The target is a type III secretion protein from an unclassified Pseudomonas, and the sequence used here may be just one domain of it.

Target sequence: MDAQLNQQCATLRAMSSAEAAQWLLREYPAASPASAVALQLIPHRSWQRSEQRLLAEHYLTLSFASARPYQAFCSIMPTRVLADWVAQRLPQSPRDRSLLAYLLLPTLKQNTRTERDAEAMERLAQALRDKAESDPEHTADE

The binder is a helical minibinder of 63 residues, with this starting sequence: MSLMERKRHLKNILEEKREIYRKAGALSPELEKTFEIRAEQFKSDEEPTEEELRILKALVDFA

A model of the two together, with the target as the first chain:
């Protein structure tokens, strides 16, 4: 990691959880391409639960083409919390759900520590499978 | 490696990822728009700053 990123990590660690989250949102707005730098910085400190959710709401779009963002959030949130958060926001497209399952579920499995984690991960895995299998309900066909 | 060469290398990696999804039939219209937005960040012929390369690298790595 370069010297600038190391300095930013040190700066974030010197702030409160709330201050650090607001710093990220100001410096690397979620709607900008620079938000990818926020994803790189996020796993380098601990966050209080409210900031874990706030950062996920702004930065974790569930449409990533790599596992790296999911790994970042797995490193800062309990597996059960992240799994339940994702289960409430499943992508509409079967392809997007399949990609999400492919990239996220292995990472959650690696970070499952407790029975509650395993239960939440299995609920999410089942929801992803049920959505994919049970999507025959359309009144207009293509 | 020069700044421009590093930028070109990152652009090539991004397009390679896009092609992998296209060949697998997994490049949904929404994902394609995402790749196009990211590719727009590489259009300038101007030499990037180190900060711009850091942003471009993060886009490629965390896309």
């Amino acid at each position: 990691m370069d010297a600038q990123l190391n300095q930013q990590c040190a700066t974030l660690r010197a702030m409160s959880s709330a201050e650090a989250a607001q710093w990220l949102l100001r410096e690397y707005p979620a709607a900008s391409p620079a938000s990818a730098v926020a994803l790189q910085l996020i796993p380098h400190r601990s966050w209080q639960r409210s900031e874990q959710r706030l950062l996920a709401e702004h930065y974790l779009t569930l449409s990533f083409a790599s596992a790296r963002p999911y790994q970042a959030f797995c490193s800062i949130m309990p597996t059960r919390v992240l799994a339940d958060w994702v289960a409430q926001r499943l992508p509409q497209s079967p392809r997007d759900r399949s990609l999400l399952a492919y990239l996220l579920l292995p990472t959650l499995k690696q970070n499952t520590r407790t029975e509650r984690d395993a239960e939440a991960m299995e609920r999410l895995a089942q929801a992803l499978r049920d959505k994919a299998e049970s999507d025959p309900e359309h009144t207009a066909d293509e | 490696m020069s700044l421009m060469e590093r930028k070109r290398h990152l652009k090539n990696i991004l397009e390679e990822k896009r092609e992998i999804y296209r060949k697998a039939g997994a490049l949904s219209p929404e994902l394609e728009k995402t790749f196009e937005i990211r590719a727009e960040q590489f259009k300038s012929d101007e030499e990037p700053t180190e900060e711009e390369l850091r942003i471009l690298k993060a886009l490629v790595d965390f896309a």

The site on the target includes the N-terminal residues from D2 to Q8, Y28, the helical stretch from P33 to Q40, the S63 to S66 loop followed by R68 and P69, and the helical region from R95 to L103. The structures and binding effects described here are all model predictions, and experiments might tell a different story.

Each candidate carries one or more binder substitutions and is compared with the working design, the best sequence so far. At first that is the starting sequence, which the model cannot place reliably on the target.

Q: What does E30S, in the binder's second helix, do?

A: The modelled interface improves. The binder now settles into a defined position, with S30 hydrogen bonding to target D96. A glutamate here probably repels that aspartate, whereas serine offers it an uncharged hydrogen-bond donor. E30S enters the working design.

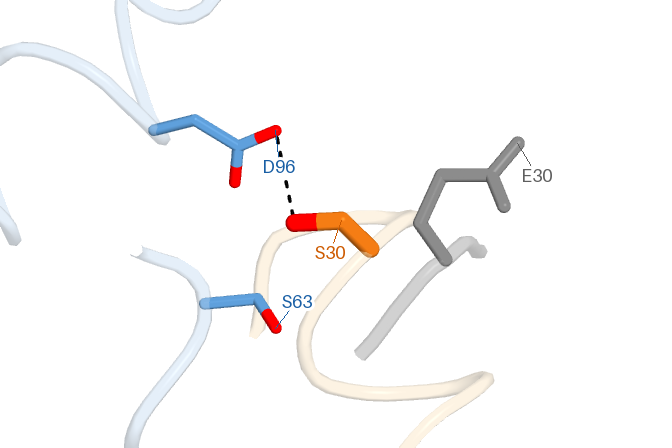
E30S near target S63 and D96, with the old side chain in gray, the new one in orange and target residues in blue. Throughout, dashed lines are the polar contacts of just the one model drawn; some don't hold up in repeat predictions, and the text doesn't count them.

Q: How does S28D fare in the loop between the first two helices?

A: The modelled interface deteriorates sharply. Binder S28 hydrogen bonds to target D96, but with aspartate there the binder has no dependable placement. The likely cause is a hydroxyl donor giving way to a negative charge beside another negative charge. Serine stays.

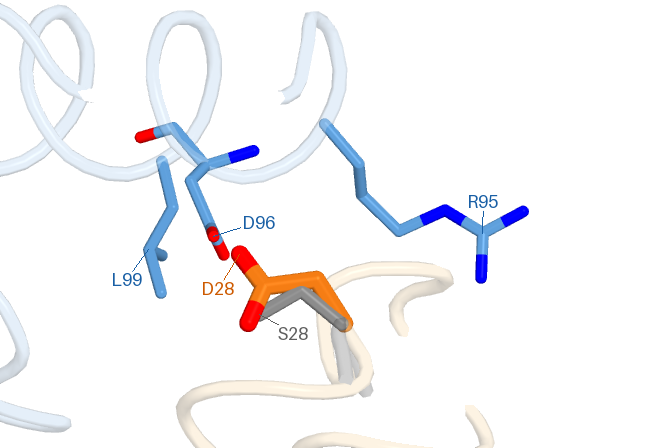
S28D laid onto the earlier design's pose, with target R95, D96 and L99.

Q: What follows from Q41F in the second helix together with F62E in the third?

A: There is a large deterioration in the modelled interface. In the working design, Q41 touches target P33, and F62 rests against target L39, Q40 and R68. The candidate has no reliable binding position. Putting a charge in place of a packed ring could be costly, but either substitution may be responsible. Neither is kept.

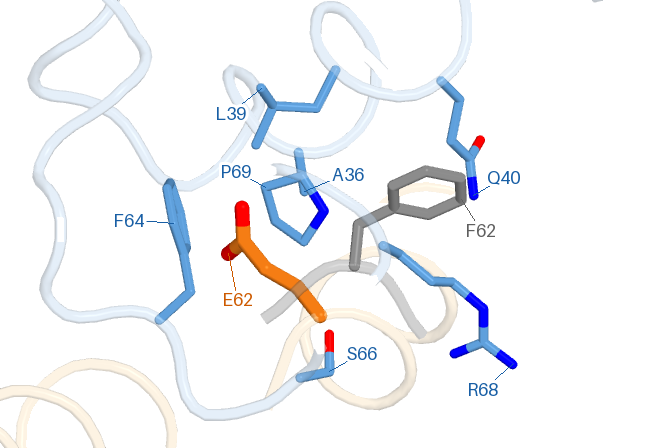
F62E among target residues including L39, Q40, R68 and P69.

Q: What about Y21V in the first helix, paired with S28K?

A: The modelled interface deteriorates badly. Binder Y21 lies against target A65 and hydrogen bonds to its backbone, while S28 bonds to target D96. After the substitutions, the model cannot settle on a placement. Valine may be too short, or lysine too long and too near target R95. Both are dropped.

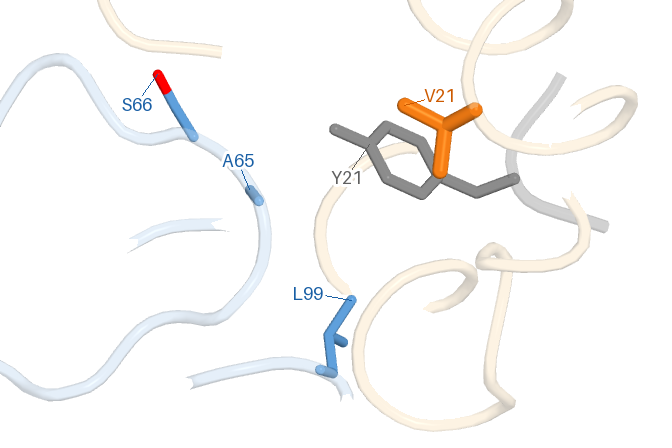
Y21V with target A65, S66 and L99.

Q: And if the same positions take Y21F and S28T?

A: This pair improves the modelled interface. Binder F21 gives up the backbone hydrogen bond but keeps its ring against target A65. T28 retains the bond to target D96 and adds contact with target R95, plausibly through its extra methyl group. Both join the working design, though their contributions cannot be separated.

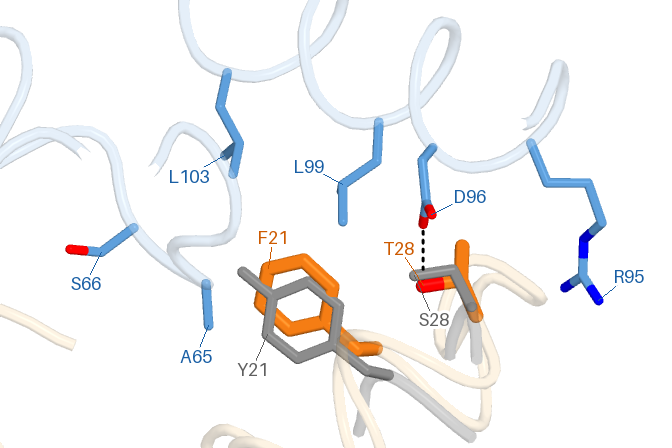
Y21F and S28T with target residues including A65, R95, D96 and L99.

Q: How does the binder respond to F21H with S30N?

A: Its modelled interface deteriorates. Binder H21 still touches target A65 and gains a hydrogen bond to its backbone, while N30 both bonds to and leans on target D96. The contacts do not explain the decline, although histidine may be too polar a neighbour for the nearby target leucines. F21 and S30 remain.

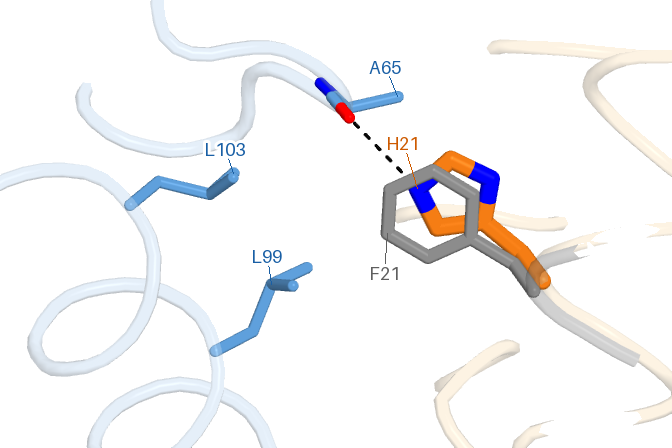
F21H beside target A65, L99 and L103.

Q: What is the effect of A58I in the third helix?

A: The modelled interface deteriorates. Like alanine, I58 meets target A36 and V37, and it also reaches target Q40. Binder D61 gains a salt bridge to target R68, and F62 gains contact with target P69. However, binder L59 leaves target P33 and A36, and R54 loses its hydrogen bond to target Y28. The bulkier side chain seems to shift the helix, and alanine is retained.

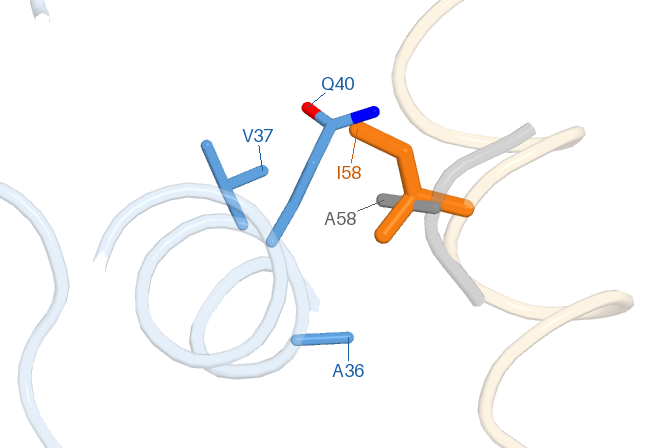
A58I facing target A36, V37 and Q40.

Q: What happens when T28D in the loop accompanies A58L?

A: The modelled interface deteriorates severely. The working design has T28 against target R95 and D96, and A58 against target A36 and V37, but this candidate cannot be placed with any certainty. Aspartate at 28 is already disruptive on its own, so little can be concluded about leucine at 58. Neither carries forward.

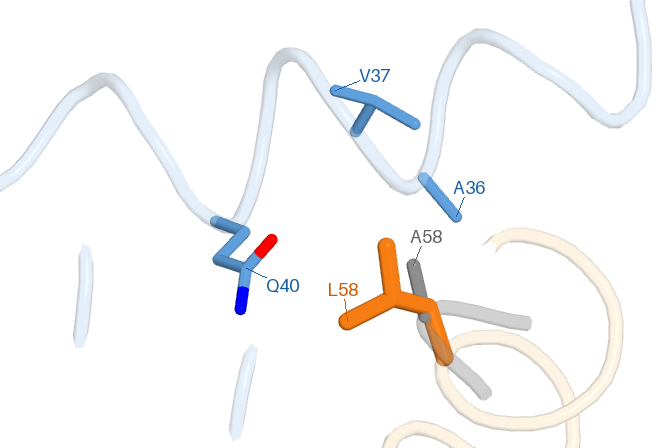
A58L with target A36, V37 and Q40.

Q: Where does R54M, in the third helix, lead?

A: It leads to an improvement in the modelled interface. Arginine touches target Q4 and hydrogen bonds to target Q8 and Y28. Methionine forgoes those bonds and nestles against target Q4, L5 and V37, suggesting that this patch suits a flexible hydrophobic chain. Elsewhere, binder E51 loses a hydrogen bond to target Q4, D61 forms a salt bridge with target R68, and F62 reaches target P69. The working design takes on M54.

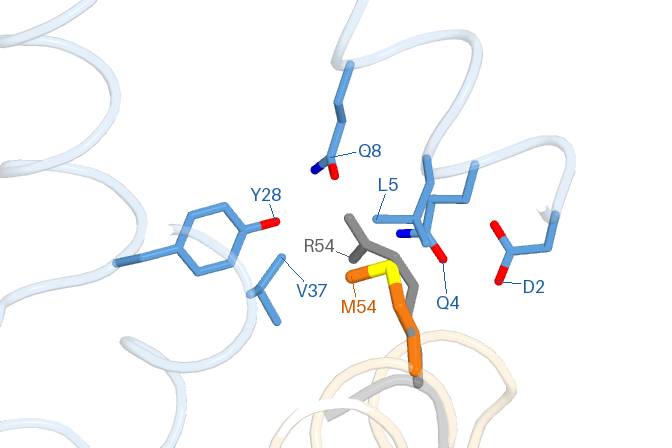
R54M among target residues including Q4, L5, Q8, Y28 and V37.

Q: What does L31F do in the second helix?

A: The modelled interface is essentially unchanged. Leucine contacts target A65, while phenylalanine spreads over target S63, F64, A65 and L99, and binder A26 also meets L99. The ring appears to fit, but its wider contact brings no predicted advantage. Leucine stays.

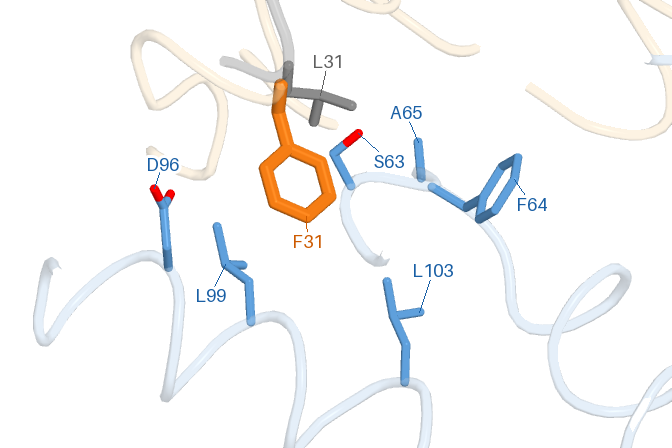
L31F with target residues including S63, F64, A65 and L99.

Q: How does F62S, near the binder's C terminus, compare?

A: The modelled interface holds about level. The ring's packing against target L39, Q40, R68 and P69 gives way to glancing contacts, and binder A63 loses its backbone hydrogen bond with target A65. In exchange, binder A58 touches target Q40, and D61 hydrogen bonds to target Q40 and, through backbone, to S66. These gains may offset the missing ring. F62 is kept.

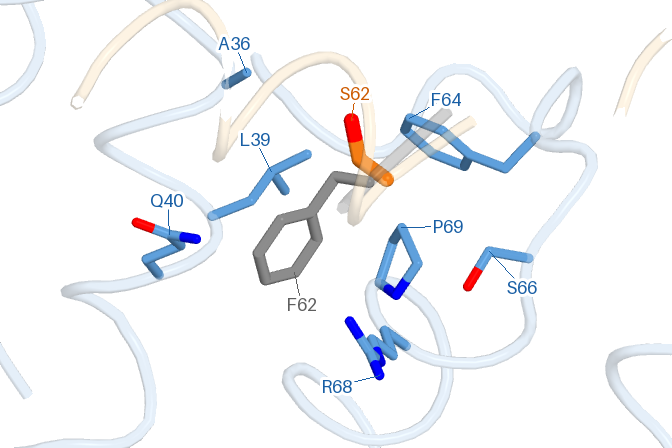
F62S near target residues including L39, Q40, R68 and P69.

Q: What does A58I do with M54 in place?

A: Again the modelled interface deteriorates. Isoleucine extends beyond target A36 and V37 to L5 and Q40, and binder E51 regains its bond to target Q4. But binder M54 trades target V37 for D2, and L59 comes away from target P33 and A36. The added bulk apparently displaces its neighbours, so A58 remains.

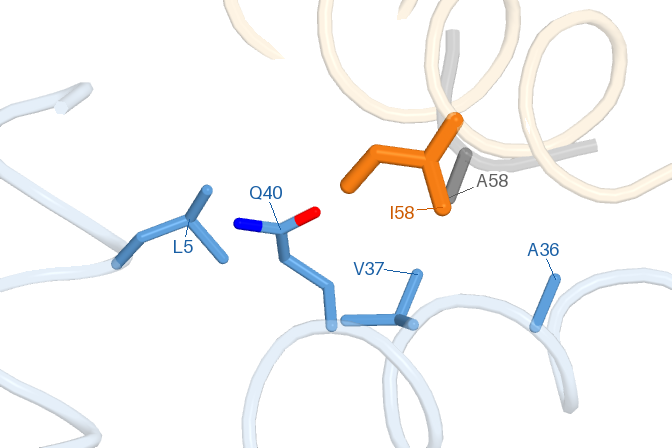
A58I with target L5, A36, V37 and Q40.

Q: What comes of F62L?

A: A deterioration in the modelled interface. Leucine keeps target L39 and P69 and adds A36, but misses Q40 and R68. Binder A58 picks up target Q40, while F35 and A63 both lose their hold on target A65. Since serine is tolerated here, smaller size alone is no explanation. Leucine may disturb nearby contacts without the compensating hydrogen bonds seen with serine. F62 stays.

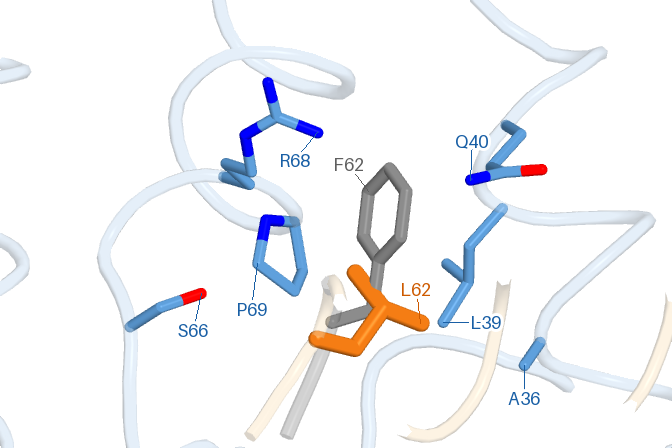
F62L among target residues including A36, L39, R68 and P69.

Q: How do T28H in the loop and Q41A in the second helix fare together?

A: The modelled interface deteriorates greatly. Binder H28 still touches target R95 but loses both the packing and the hydrogen bond with target D96. The backbone bond from binder G25 to target R95 also disappears, and A41 no longer reaches target P33. The loss at D96 fits a preference for a small hydroxyl residue at 28, though Q41A may contribute. Both are set aside.

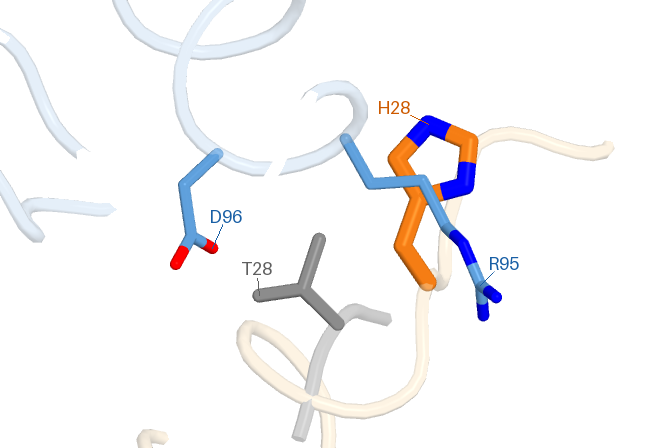
T28H beside target R95 and D96.

Q: What results from T34S in the second helix?

A: The modelled interface improves. Threonine and serine each only graze target S63, so the contacts offer no explanation for the gain. S34 becomes part of the working design.

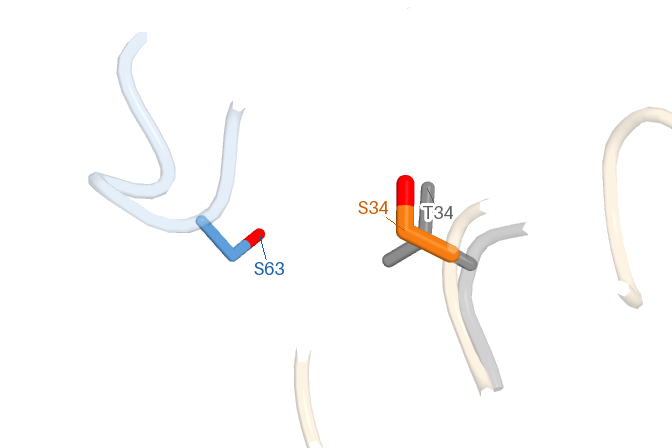
T34S near target S63.

Q: With S34 now present, how does A58I fare?

A: Once more, the modelled interface deteriorates. Binder I58 adds target L5 and Q40 to its contacts, while M54 moves from target V37 toward D2 and L59 loses target A36. The same outcome in three backgrounds suggests that the helix sits best with little bulk here. Alanine is retained.

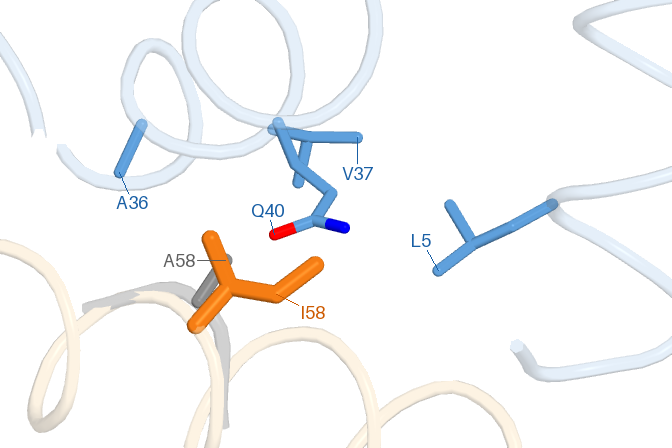
A58I against target L5, A36, V37 and Q40.

Q: What is the result of F21W in the first helix?

A: The modelled interface stays much the same. Tryptophan keeps the contact with target A65, hydrogen bonds to its backbone and reaches target L99, Y102 and L103. There seems to be room for a larger ring, but no predicted benefit from it. The working design keeps F21.

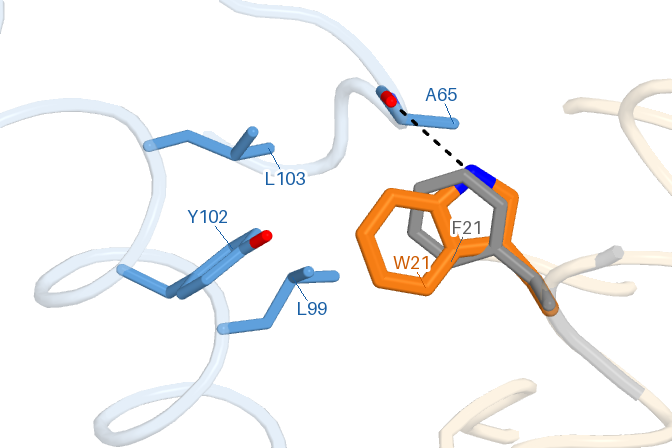
F21W with target A65, L99, Y102 and L103.

Q: What about A26L in the loop, combined with L59I in the third helix?

A: Together they improve the modelled interface. Binder A26 only brushes target R95 and L99, whereas L26 sits against target L99 and Y102, and T28 now meets L99 too. Binder I59 keeps target P33 but gives up A36. Covering the hydrophobic patch at L99 is a plausible source of the gain, though neither substitution is tested alone. Both are carried forward.

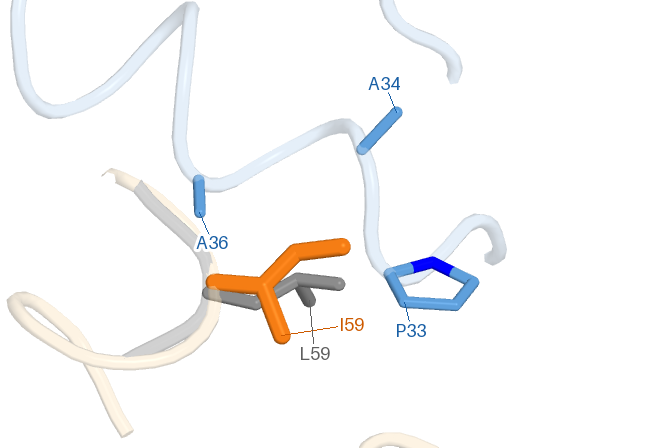
L59I near target P33, A34 and A36.

Q: What does K17Y do in the first helix?

A: The modelled interface deteriorates steeply. Tyrosine lies against target A65, as lysine does, and adds a hydrogen bond to its backbone. Binder D61 gains a backbone hydrogen bond with target R68, while L31 loses contact with target F64. These modest shifts do not account for so large a decline. K17 stays.

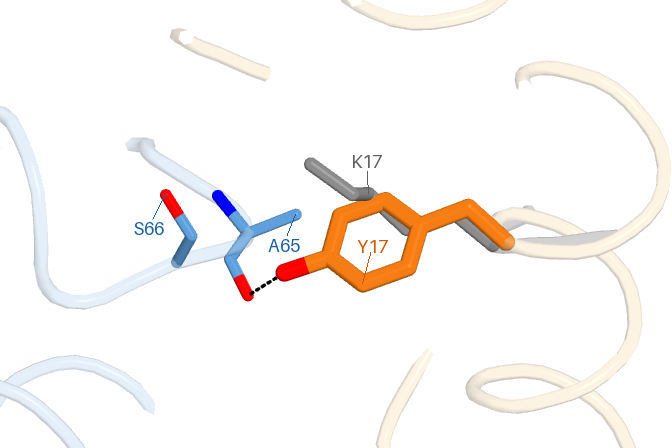
K17Y beside target A65 and S66.

The best design overall carries Y21F, A26L, S28T, E30S, T34S, R54M and L59I. Its modelled interface is greatly improved over the start, and the model places it on the target with confidence.

Final sequence: MSLMERKRHLKNILEEKREIFRKAGLLTPSLEKSFEIRAEQFKSDEEPTEEELMILKAIVDFA

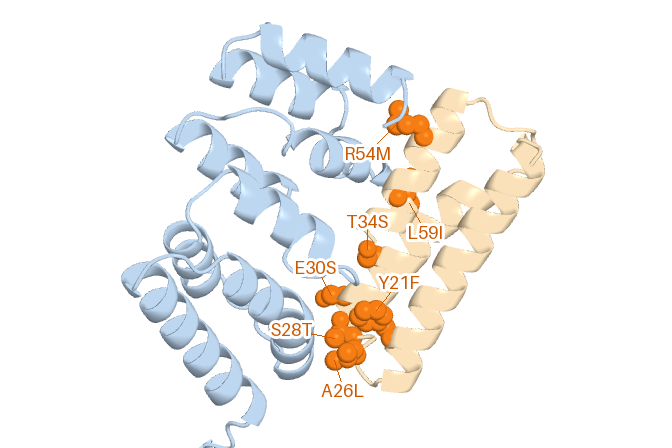
The whole final complex, with the target in pale blue, the binder in pale orange and the side chains that differ from the start as orange spheres.

At target D96, the predictions favor small hydroxyl side chains, with binder T28 and S30 each supplying a hydrogen bond. Acidic residues at either position are best avoided, and lysine and histidine at 28 also fare poorly, though only in paired substitutions.

Around target A65, L99 and Y102, they favor hydrophobic cover from binder F21, L26, L31 and F35. Larger rings at 21 and 31 are tolerated without gain, while candidates containing valine or histidine at 21 deteriorate. Lysine is preferred to tyrosine at 17, and serine to threonine at 34, for reasons the contacts leave open.

Along the third helix, the predictions favor methionine at 54 against target L5 and V37, and alanine rather than isoleucine at 58 against target A36 and V37. Binder I55 and I59 continue this nonpolar face toward target P33, and D61 pairs with target R68. At 62, phenylalanine packs against target L39 and P69, serine does about as well, and leucine is one to avoid. Throughout, an added contact or hydrogen bond is no guarantee of better predicted binding, especially when neighbouring residues lose theirs.